Changing a minibinder against a DUF1214 protein

The target is a DUF1214 domain-containing protein from Pseudomonadota.

Target sequence: MNAYTSDWSVVVVSDLAVPASLTRTRPDGELLDGSKHKYTLTFAAGELPPANAFWSVTMYDGATQLLVHNPIKRYLINSTMLPSLRKNADGSRTIYIQKDSPGKDMESNWLPAPDGPIYLAMRLYGPDDKALKGKCEVPPLARAD

Starting binder sequence: MTEEEAIEALKKGEFTFIARSPLYSEITGIEASVEIYKDKDGNIIEFFIYEKDGEEQIERLSN

Folding the sequences together gives this model.
């Protein structure tokens, strides 16, 4: 019996708190590590995180869970950045989770990773009913290399 | 606005509070939070806040 097929889970902390999805590992237990791999997080067209107000995906150092310096001072991608995110041909959007730039054309979609363990947090502000009831899944992080 | 100017504006209460999202580190024991605000123009501005050696640390998450 497979309980999970995703690297993430949605956590609802309280009625007043913002649910967060946290991950340091793939579904098979392999640690996310920016020194070893590149990853992608892709949202299909019309399937952005289920938040009525806004959402964010934030990168932390997996070893300290504090922010990590990076060349573009980008620590998160959030819903206010959607106009600047490039879309794939099918309308989906891919966030590039990797230590080095994915190239100038995709820098808008780059969330810089540490040169080491990764800790990612997705936060939903004003989560919709599906998120509150645990009836939606965050897309899994895919290895891109 | 520079990160220093944004932090000073935050301390002066110039932003409207929207939400707080705690983040506790099981590794370091640090109790951090993300605080989300709206500036006077309605733009979202986010801060990462924690205490280190008795001193509050405030870092701007969004440029």
């Amino acid at each position: 019996m497979n309980a999970y097929t995703s690297d993430w889970s949605v956590v609802v902390v309280s009625d007043l708190a913002v649910p967060a999805s946290l991950t340091r590992t793939r579904p098979d237990g392999e640690l996310l590590d920016g020194s070893k791999h590149k990853y992608t997080l892709t949202f299909a067209a019309g399937e952005l995180p289920p938040a009525n107000a806004f959402w964010s995906v934030t990168m932390y150092d997996g070893a300290t869970q504090l922010l990590v310096h990076n060349p573009i001072k980008r620590y998160l991608i959030n819903s206010t950045m959607l106009p600047s995110l490039r879309k794939n041909a099918d309308g989906s959007r891919t966030i590039y989770i990797q230590k080095d730039s994915p190239g100038k054309d995709m820098e808008s979609n780059w969330l810089p990773a540490p040169d080491g363990p990764i800790y990612l947090a997705m936060r939903l502000y004003g989560p919709d009913d599906k998120a509150l009831k645990g009836k939606c899944e965050v897309p899994p992080l895919a290895r891109a290399d | 606005m520079t990160e220093e100017e944004a932090i000073e504006a935050l301390k002066k209460g110039e932003f409207t509070f929207i939400a707080r999202s705690p983040l506790y580190s099981e590794i370091t024991g640090i109790e951090a939070s993300v605080e989300i605000y709206k500036d006077k123009d309605g733009n979202i501005i986010e801060f990462f806040i924690y205490e280190k050696d008795g001193e509050e640390q405030i870092e701007r998450l969004s440029n």

Every structure and every effect on binding described here is predicted by computation, not measured.

The first design applies F48I + N63Y to the starting binder, our first parent. Binder F48, on strand 3, rests against target Y60, L66 and L67, while the terminal N63 only grazes target K73. The predicted call is that the pair greatly reduces binding. The variant cannot be placed reliably on the target. Losing the aromatic ring is a plausible cause, but the two changes cannot be separated.

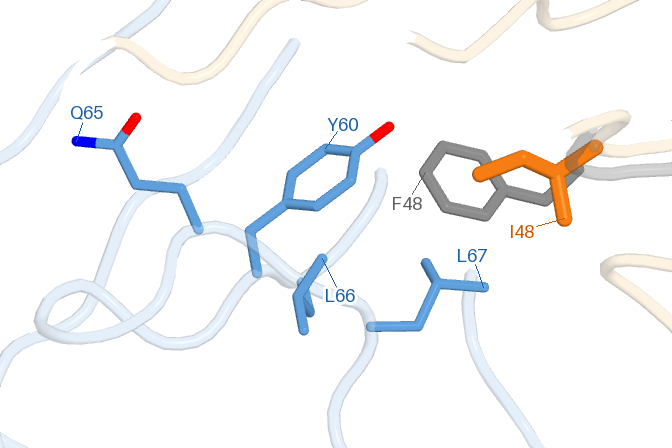
F48I near target Y60, L66 and L67, with the old side chain gray, the new one orange and target residues blue. Only one of the repeated predictions is pictured each time, with dashes for its possible hydrogen bonds; some don't hold up in repeat predictions, and the text doesn't count them.

Next is S21W + F48M. Binder S21, on strand 1, hydrogen bonds to target R123, and F48 covers the patch just described. The modelled association seems to deteriorate. No trustworthy pose emerges; tryptophan may crowd the serine's site, or methionine may substitute poorly for a flat ring.

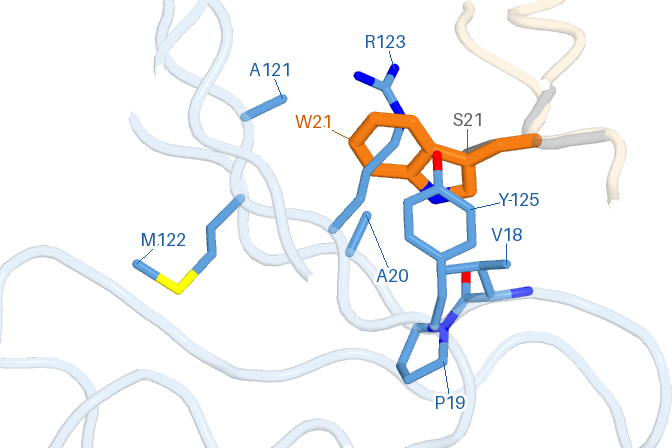
S21W, laid onto the parent's pose, near target V18, R123 and Y125.

L61G changes a binder loop leucine that nestles against target L67, Y75 and L76. We'd expect binding to be much weaker than the parent's. The binding position becomes uncertain. Since glycine has no side chain, this single change suggests that the leucine is a hydrophobic anchor.

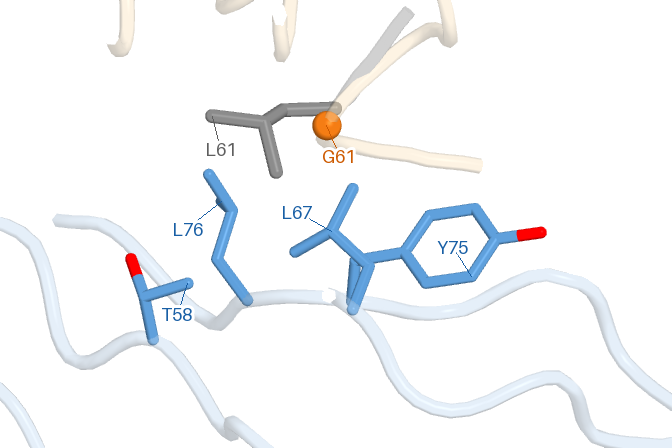
L61G beside target L67, Y75 and L76.

E59D shortens a side chain on binder strand 4 that leans on target L67. Once it is introduced, the design becomes a weaker binder in the prediction. There is no dependable pose to inspect, but the charge is unchanged, so reach may matter here.

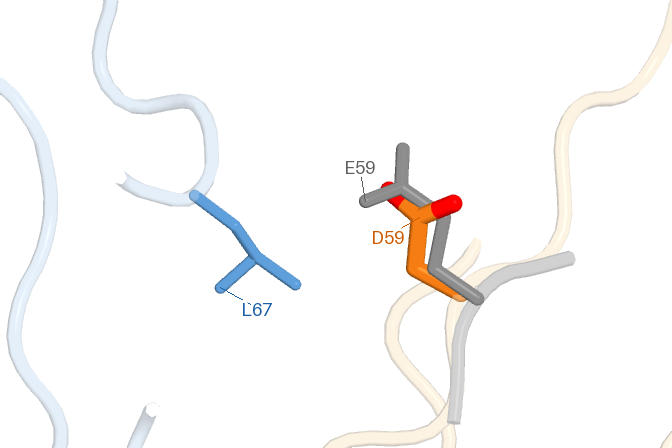
E59D beside target L67.

L23Y replaces a leucine on binder strand 1 that touches target Y60. When it is introduced, the predicted complex is much tighter, and this design becomes the parent. The tyrosine contacts target L22, Y60, Q65 and Y119 and hydrogen bonds to the Q65 backbone. Binder F17 also meets target L16, and binder R20 forms backbone hydrogen bonds with target L16 and V18. The ring probably fills the site better while its hydroxyl finds a polar partner.

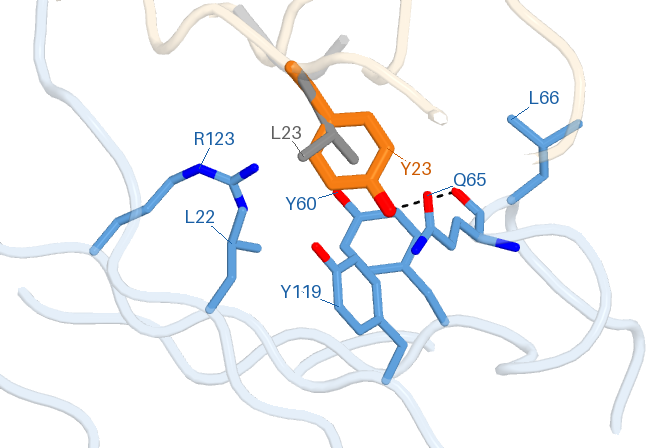
L23Y among target L22, Y60, Q65 and Y119.

R20E + S21E alters two neighbours on binder strand 1. R20 pairs with the backbone of target L16 and V18, and S21 hydrogen bonds to target V18 and R123. The prediction is a sharp reduction in binding. No reliable pose remains. Two new negative charges, or extra bulk at position 21, may disturb this stretch.

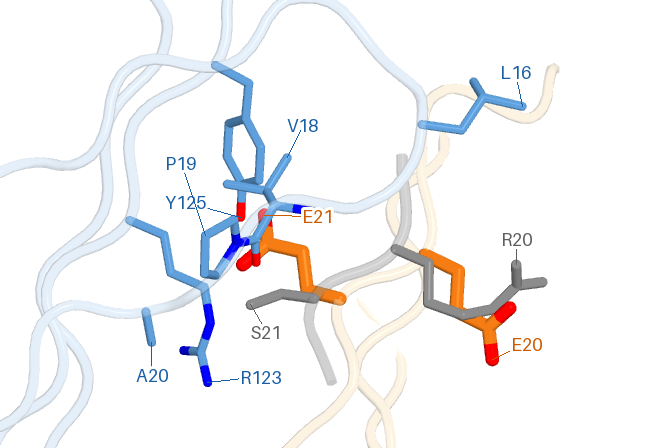
R20E + S21E, laid onto the parent's pose, near target L16, V18 and R123.

Y23F removes the hydroxyl through which binder Y23 bonds to the backbone of target Q65. With this change, the computed association seems to worsen. The ring still meets target Y60, Q65 and Y119, but the hydrogen bond goes, as do the contacts of binder F17 and R20 with target L16 and V18. The hydroxyl apparently contributes something beyond the ring's packing.

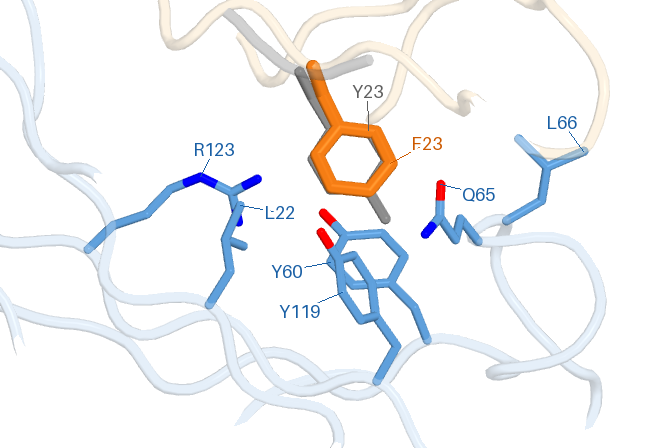
Y23F among target Y60, Q65 and Y119.

In A19G + E46P, binder A19 on strand 1 starts against target Y125, while E46 on strand 3 touches target L76 and hydrogen bonds to N78. We'd expect far weaker binding than the parent's. The complex cannot be modelled with confidence. Glycine is flexible and proline lacks a backbone NH, so either could destabilize the binder's sheet.

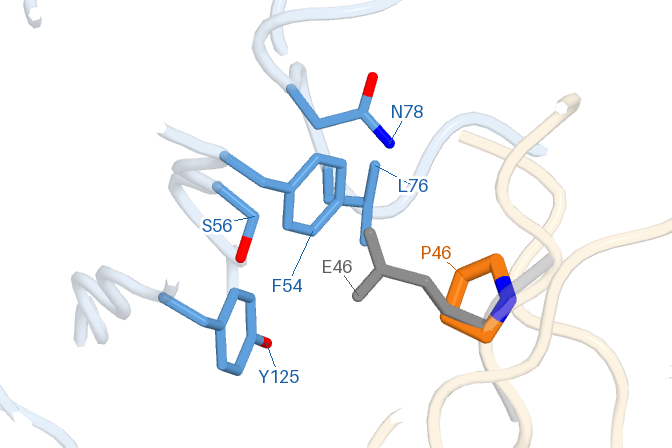
E46P, laid onto the parent's pose, near target F54, L76 and N78.

Y24T + E26D changes binder Y24, which brushes target Q65, and the loop residue E26, whose backbone bonds to that glutamine. The design becomes a weaker predicted binder. T24 has no lasting contact, and although D26 forms a salt bridge with target R24, binder S25 and I27 lose contacts around target A63 and T64. The new charge pair may not repay the disturbance to the loop.

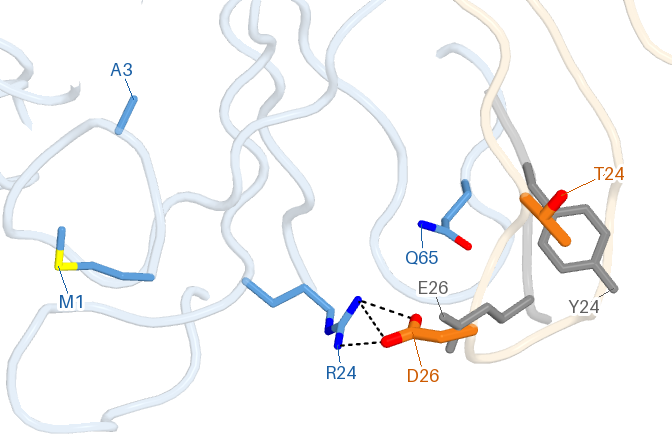
Y24T + E26D near target R24 and Q65.

Y23L + L61S changes the binder tyrosine lying against target L22, Y60, Q65 and Y119, and the leucine against target L67, Y75 and L76. The modelled complex is much weaker. L23 keeps only target Y60, while S61 hydrogen bonds to the backbone of target Y75 and L76 but leaves L67. These polar bonds seem unable to offset what the two sites lose.

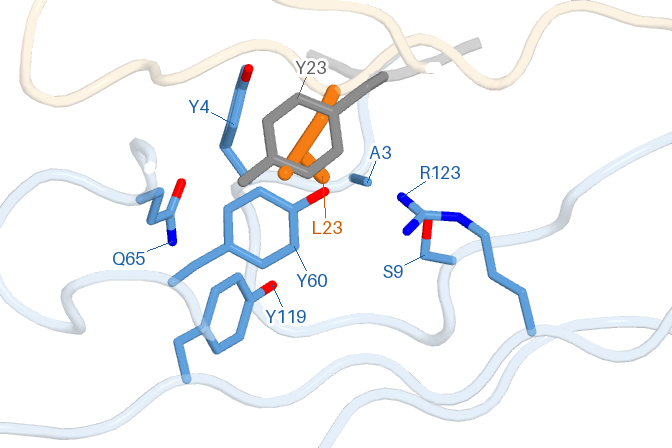
Y23L near target Y60, Q65 and Y119.

Now consider T28D + E59R. Binder T28, in a loop, touches target T64, and E59 touches target L67. The predicted call is reduced binding. R59 keeps its contact and adds a hydrogen bond to target Y75, but D28 has no stable partner, and binder S25 loses its bond to target T64. A looser loop could be responsible, though neither change is tested alone.

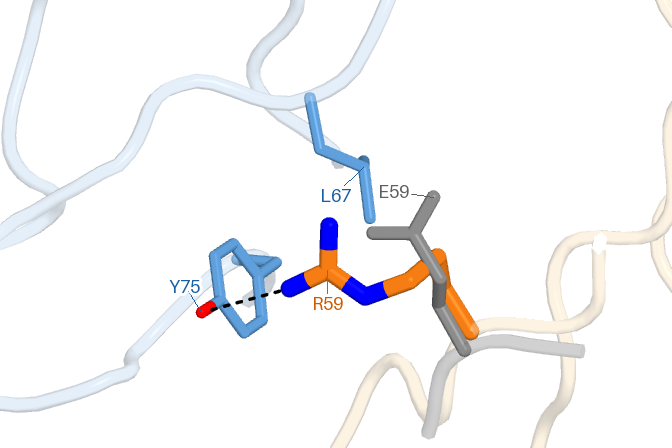
E59R beside target L67 and Y75.

T28I + F48V again changes the binder's contact with target T64, along with the ring covering target Y60, L66 and L67. The predicted association seems to deteriorate badly, and no convincing pose is found. Every design replacing F48 has fared worse, which points to a need for the ring, although each carries a second change.

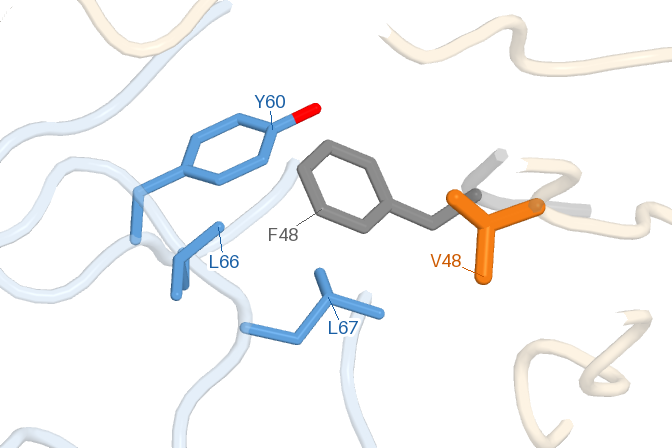
F48V near target Y60, L66 and L67.

E26W + R60M replaces binder E26, bonded through its backbone to target Q65, and R60 on strand 4, which scarcely reaches target Y75. We'd expect stronger binding than the parent's, and both changes are carried forward. W26 keeps the backbone bond and adds packing against target Q65, while M60 stays marginal. Tryptophan is the likelier contributor, but is not isolated. The contacts of binder F17 and R20 with target L16 and V18 disappear, so they seem dispensable.

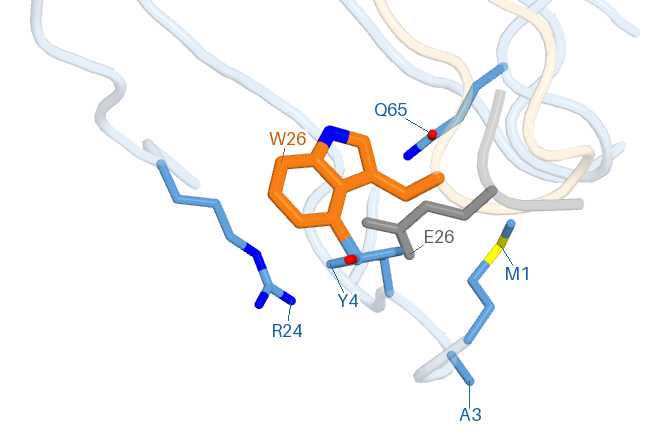
E26W near target Y4, R24 and Q65.

I27N changes a binder loop residue lying across target A63, T64 and Q65. Once it is introduced, the design is predicted to be a much weaker binder. This is despite hydrogen bonds from N27 to the backbone of target G62 and A63. A polar group must shed water to make such bonds, so isoleucine's nonpolar cover is probably worth more.

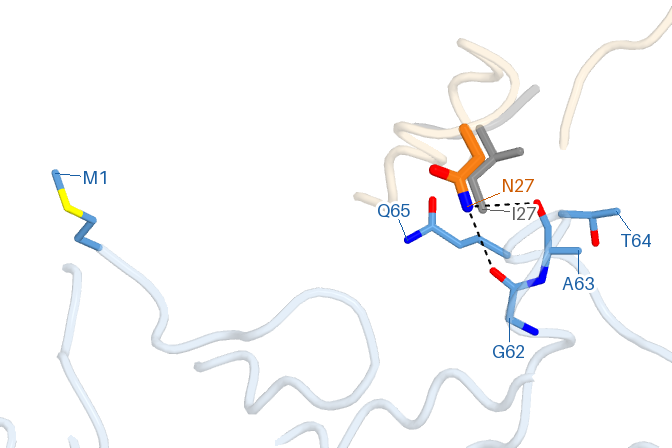
I27N beside target G62, A63, T64 and Q65.

L61G is now applied to the current parent, whose leucine still sits against target L67, Y75 and L76. The computed complex is far weaker. G61 makes backbone hydrogen bonds with target Y75 and L76, but the side-chain packing is gone, supporting the idea of a hydrophobic anchor.

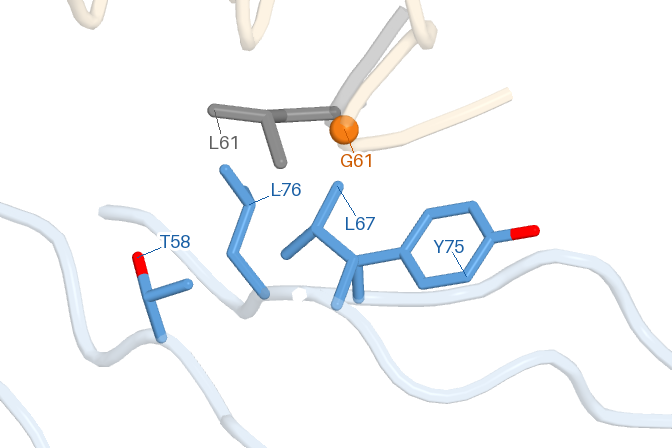
L61G near target T58, L67, Y75 and L76.

Y23L + W26P changes two binder residues that both touch and hydrogen bond to target Q65, with Y23 also meeting target Y60 and Y119. The predicted call is a large loss of binding. The pose shifts, L23 contacts only target L22 and Y60, and P26 has no persistent contact. Losing both holds on target Q65 is a likely reason.

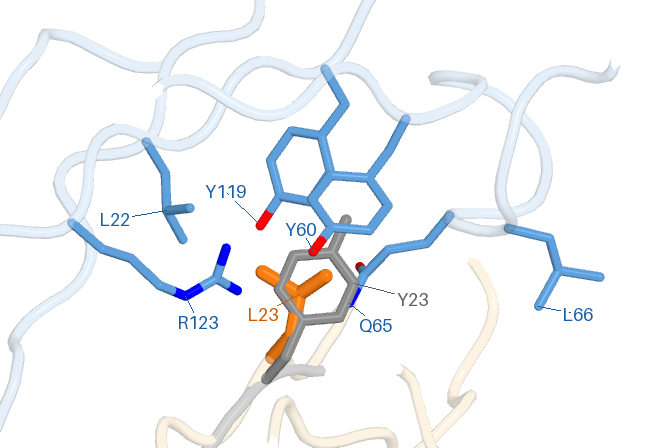
Y23L among target L22, Y60, Q65 and Y119.

I44P + S62A involves binder I44, on strand 3 against target F54 and T80, and S62, which just skims target L76. The modelled association seems to weaken. Both new residues keep the same contacts, so these do not explain the result; proline may strain the strand.

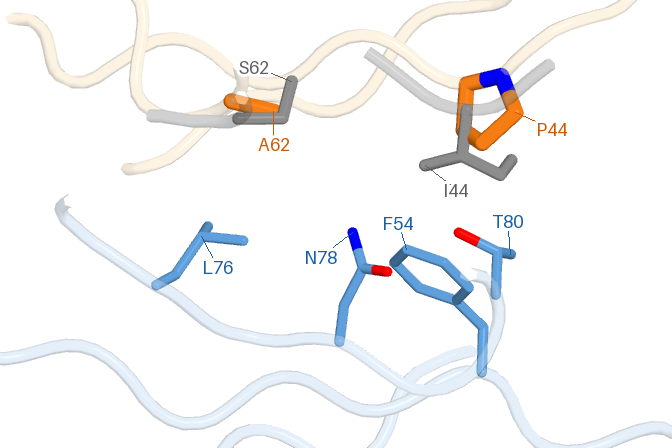
I44P + S62A near target F54, L76 and T80.

Y23L + L61E replaces the binder's ring at target Y60, Q65 and Y119 and its leucine at target L67, Y75 and L76. We'd expect binding to be much weaker than the parent's. The binder shifts, with L23 touching target L22 and Y60. E61 hydrogen bonds to target Y60 and keeps L67, but leaves Y75 and L76. Both sites probably suffer from poorer packing.

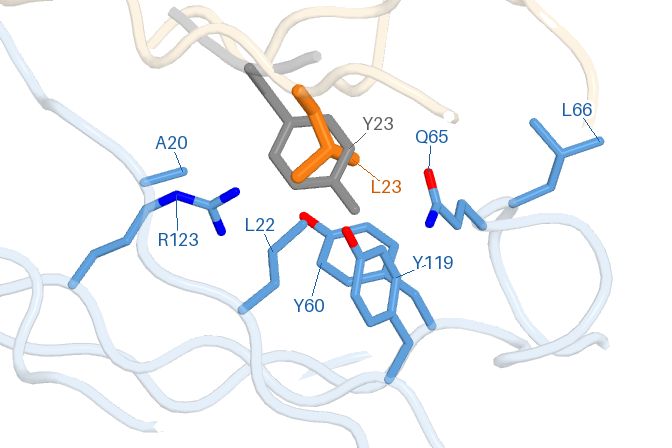
Y23L near target L22, Y60 and Y119.

Q57I + E59Q lies on binder strand 4, where Q57 has no regular target contact and E59 rests on target L67. The design becomes a tighter predicted binder, and both changes are kept. I57 remains out of steady contact and Q59 still meets target L67, while the pose shifts and binder S25 leaves target L66. The contacts do not explain the gain. Isoleucine may stabilize the strand, or a neutral side chain may suit the neighbouring target leucine.

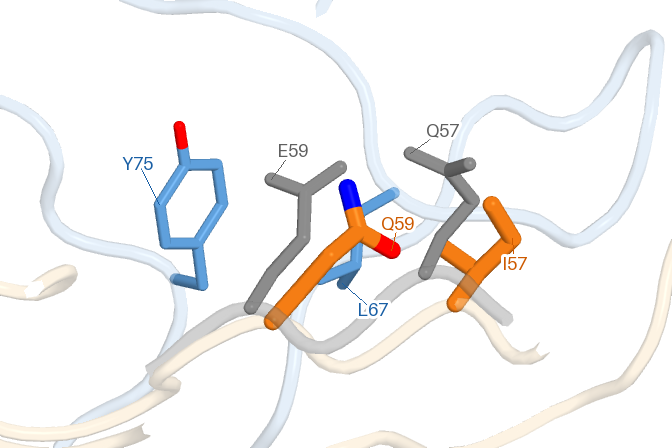
Q57I + E59Q with target L67 and Y75.

The best design overall carries L23Y + E26W + Q57I + E59Q + R60M. It has a confidently modelled interface and is predicted to bind far better than the starting binder.

Final sequence: MTEEEAIEALKKGEFTFIARSPYYSWITGIEASVEIYKDKDGNIIEFFIYEKDGEEIIQMLSN

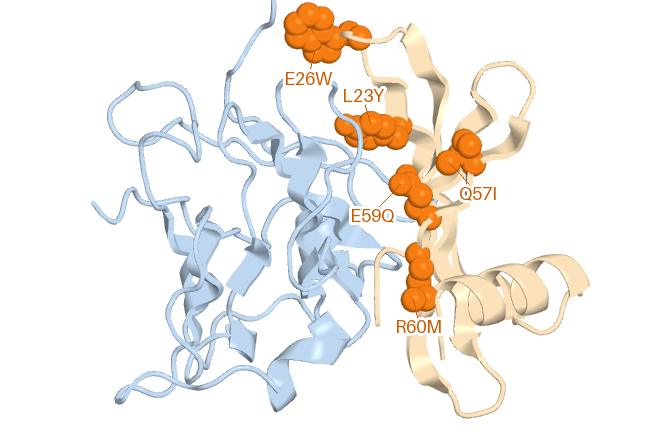
The final complex, with the target pale blue, the binder pale orange and side chains that differ from the start as orange spheres.

The predictions favor a binder that covers the target's nonpolar surface around Y60, L66, L67, Y75 and L76 and holds the target loop from A63 to Q65. Single changes give the clearest guidance. Binder position 23 does best with tyrosine, which supplies both a ring and a hydrogen bond to the backbone of target Q65. Positions 27 and 61 favor hydrophobic side chains, here isoleucine and leucine.

Paired changes give less certain support for phenylalanine at binder position 48, tryptophan at 26, a small serine at 21, threonine at 28, and neutral glutamine at 59 together with isoleucine at 57. The predictions argue against shortening position 59 to aspartate, against proline or glycine at the interface positions tried, and against exchanging hydrophobic packing for polar contacts, since several designs gain a hydrogen bond or salt bridge and are still expected to bind more weakly.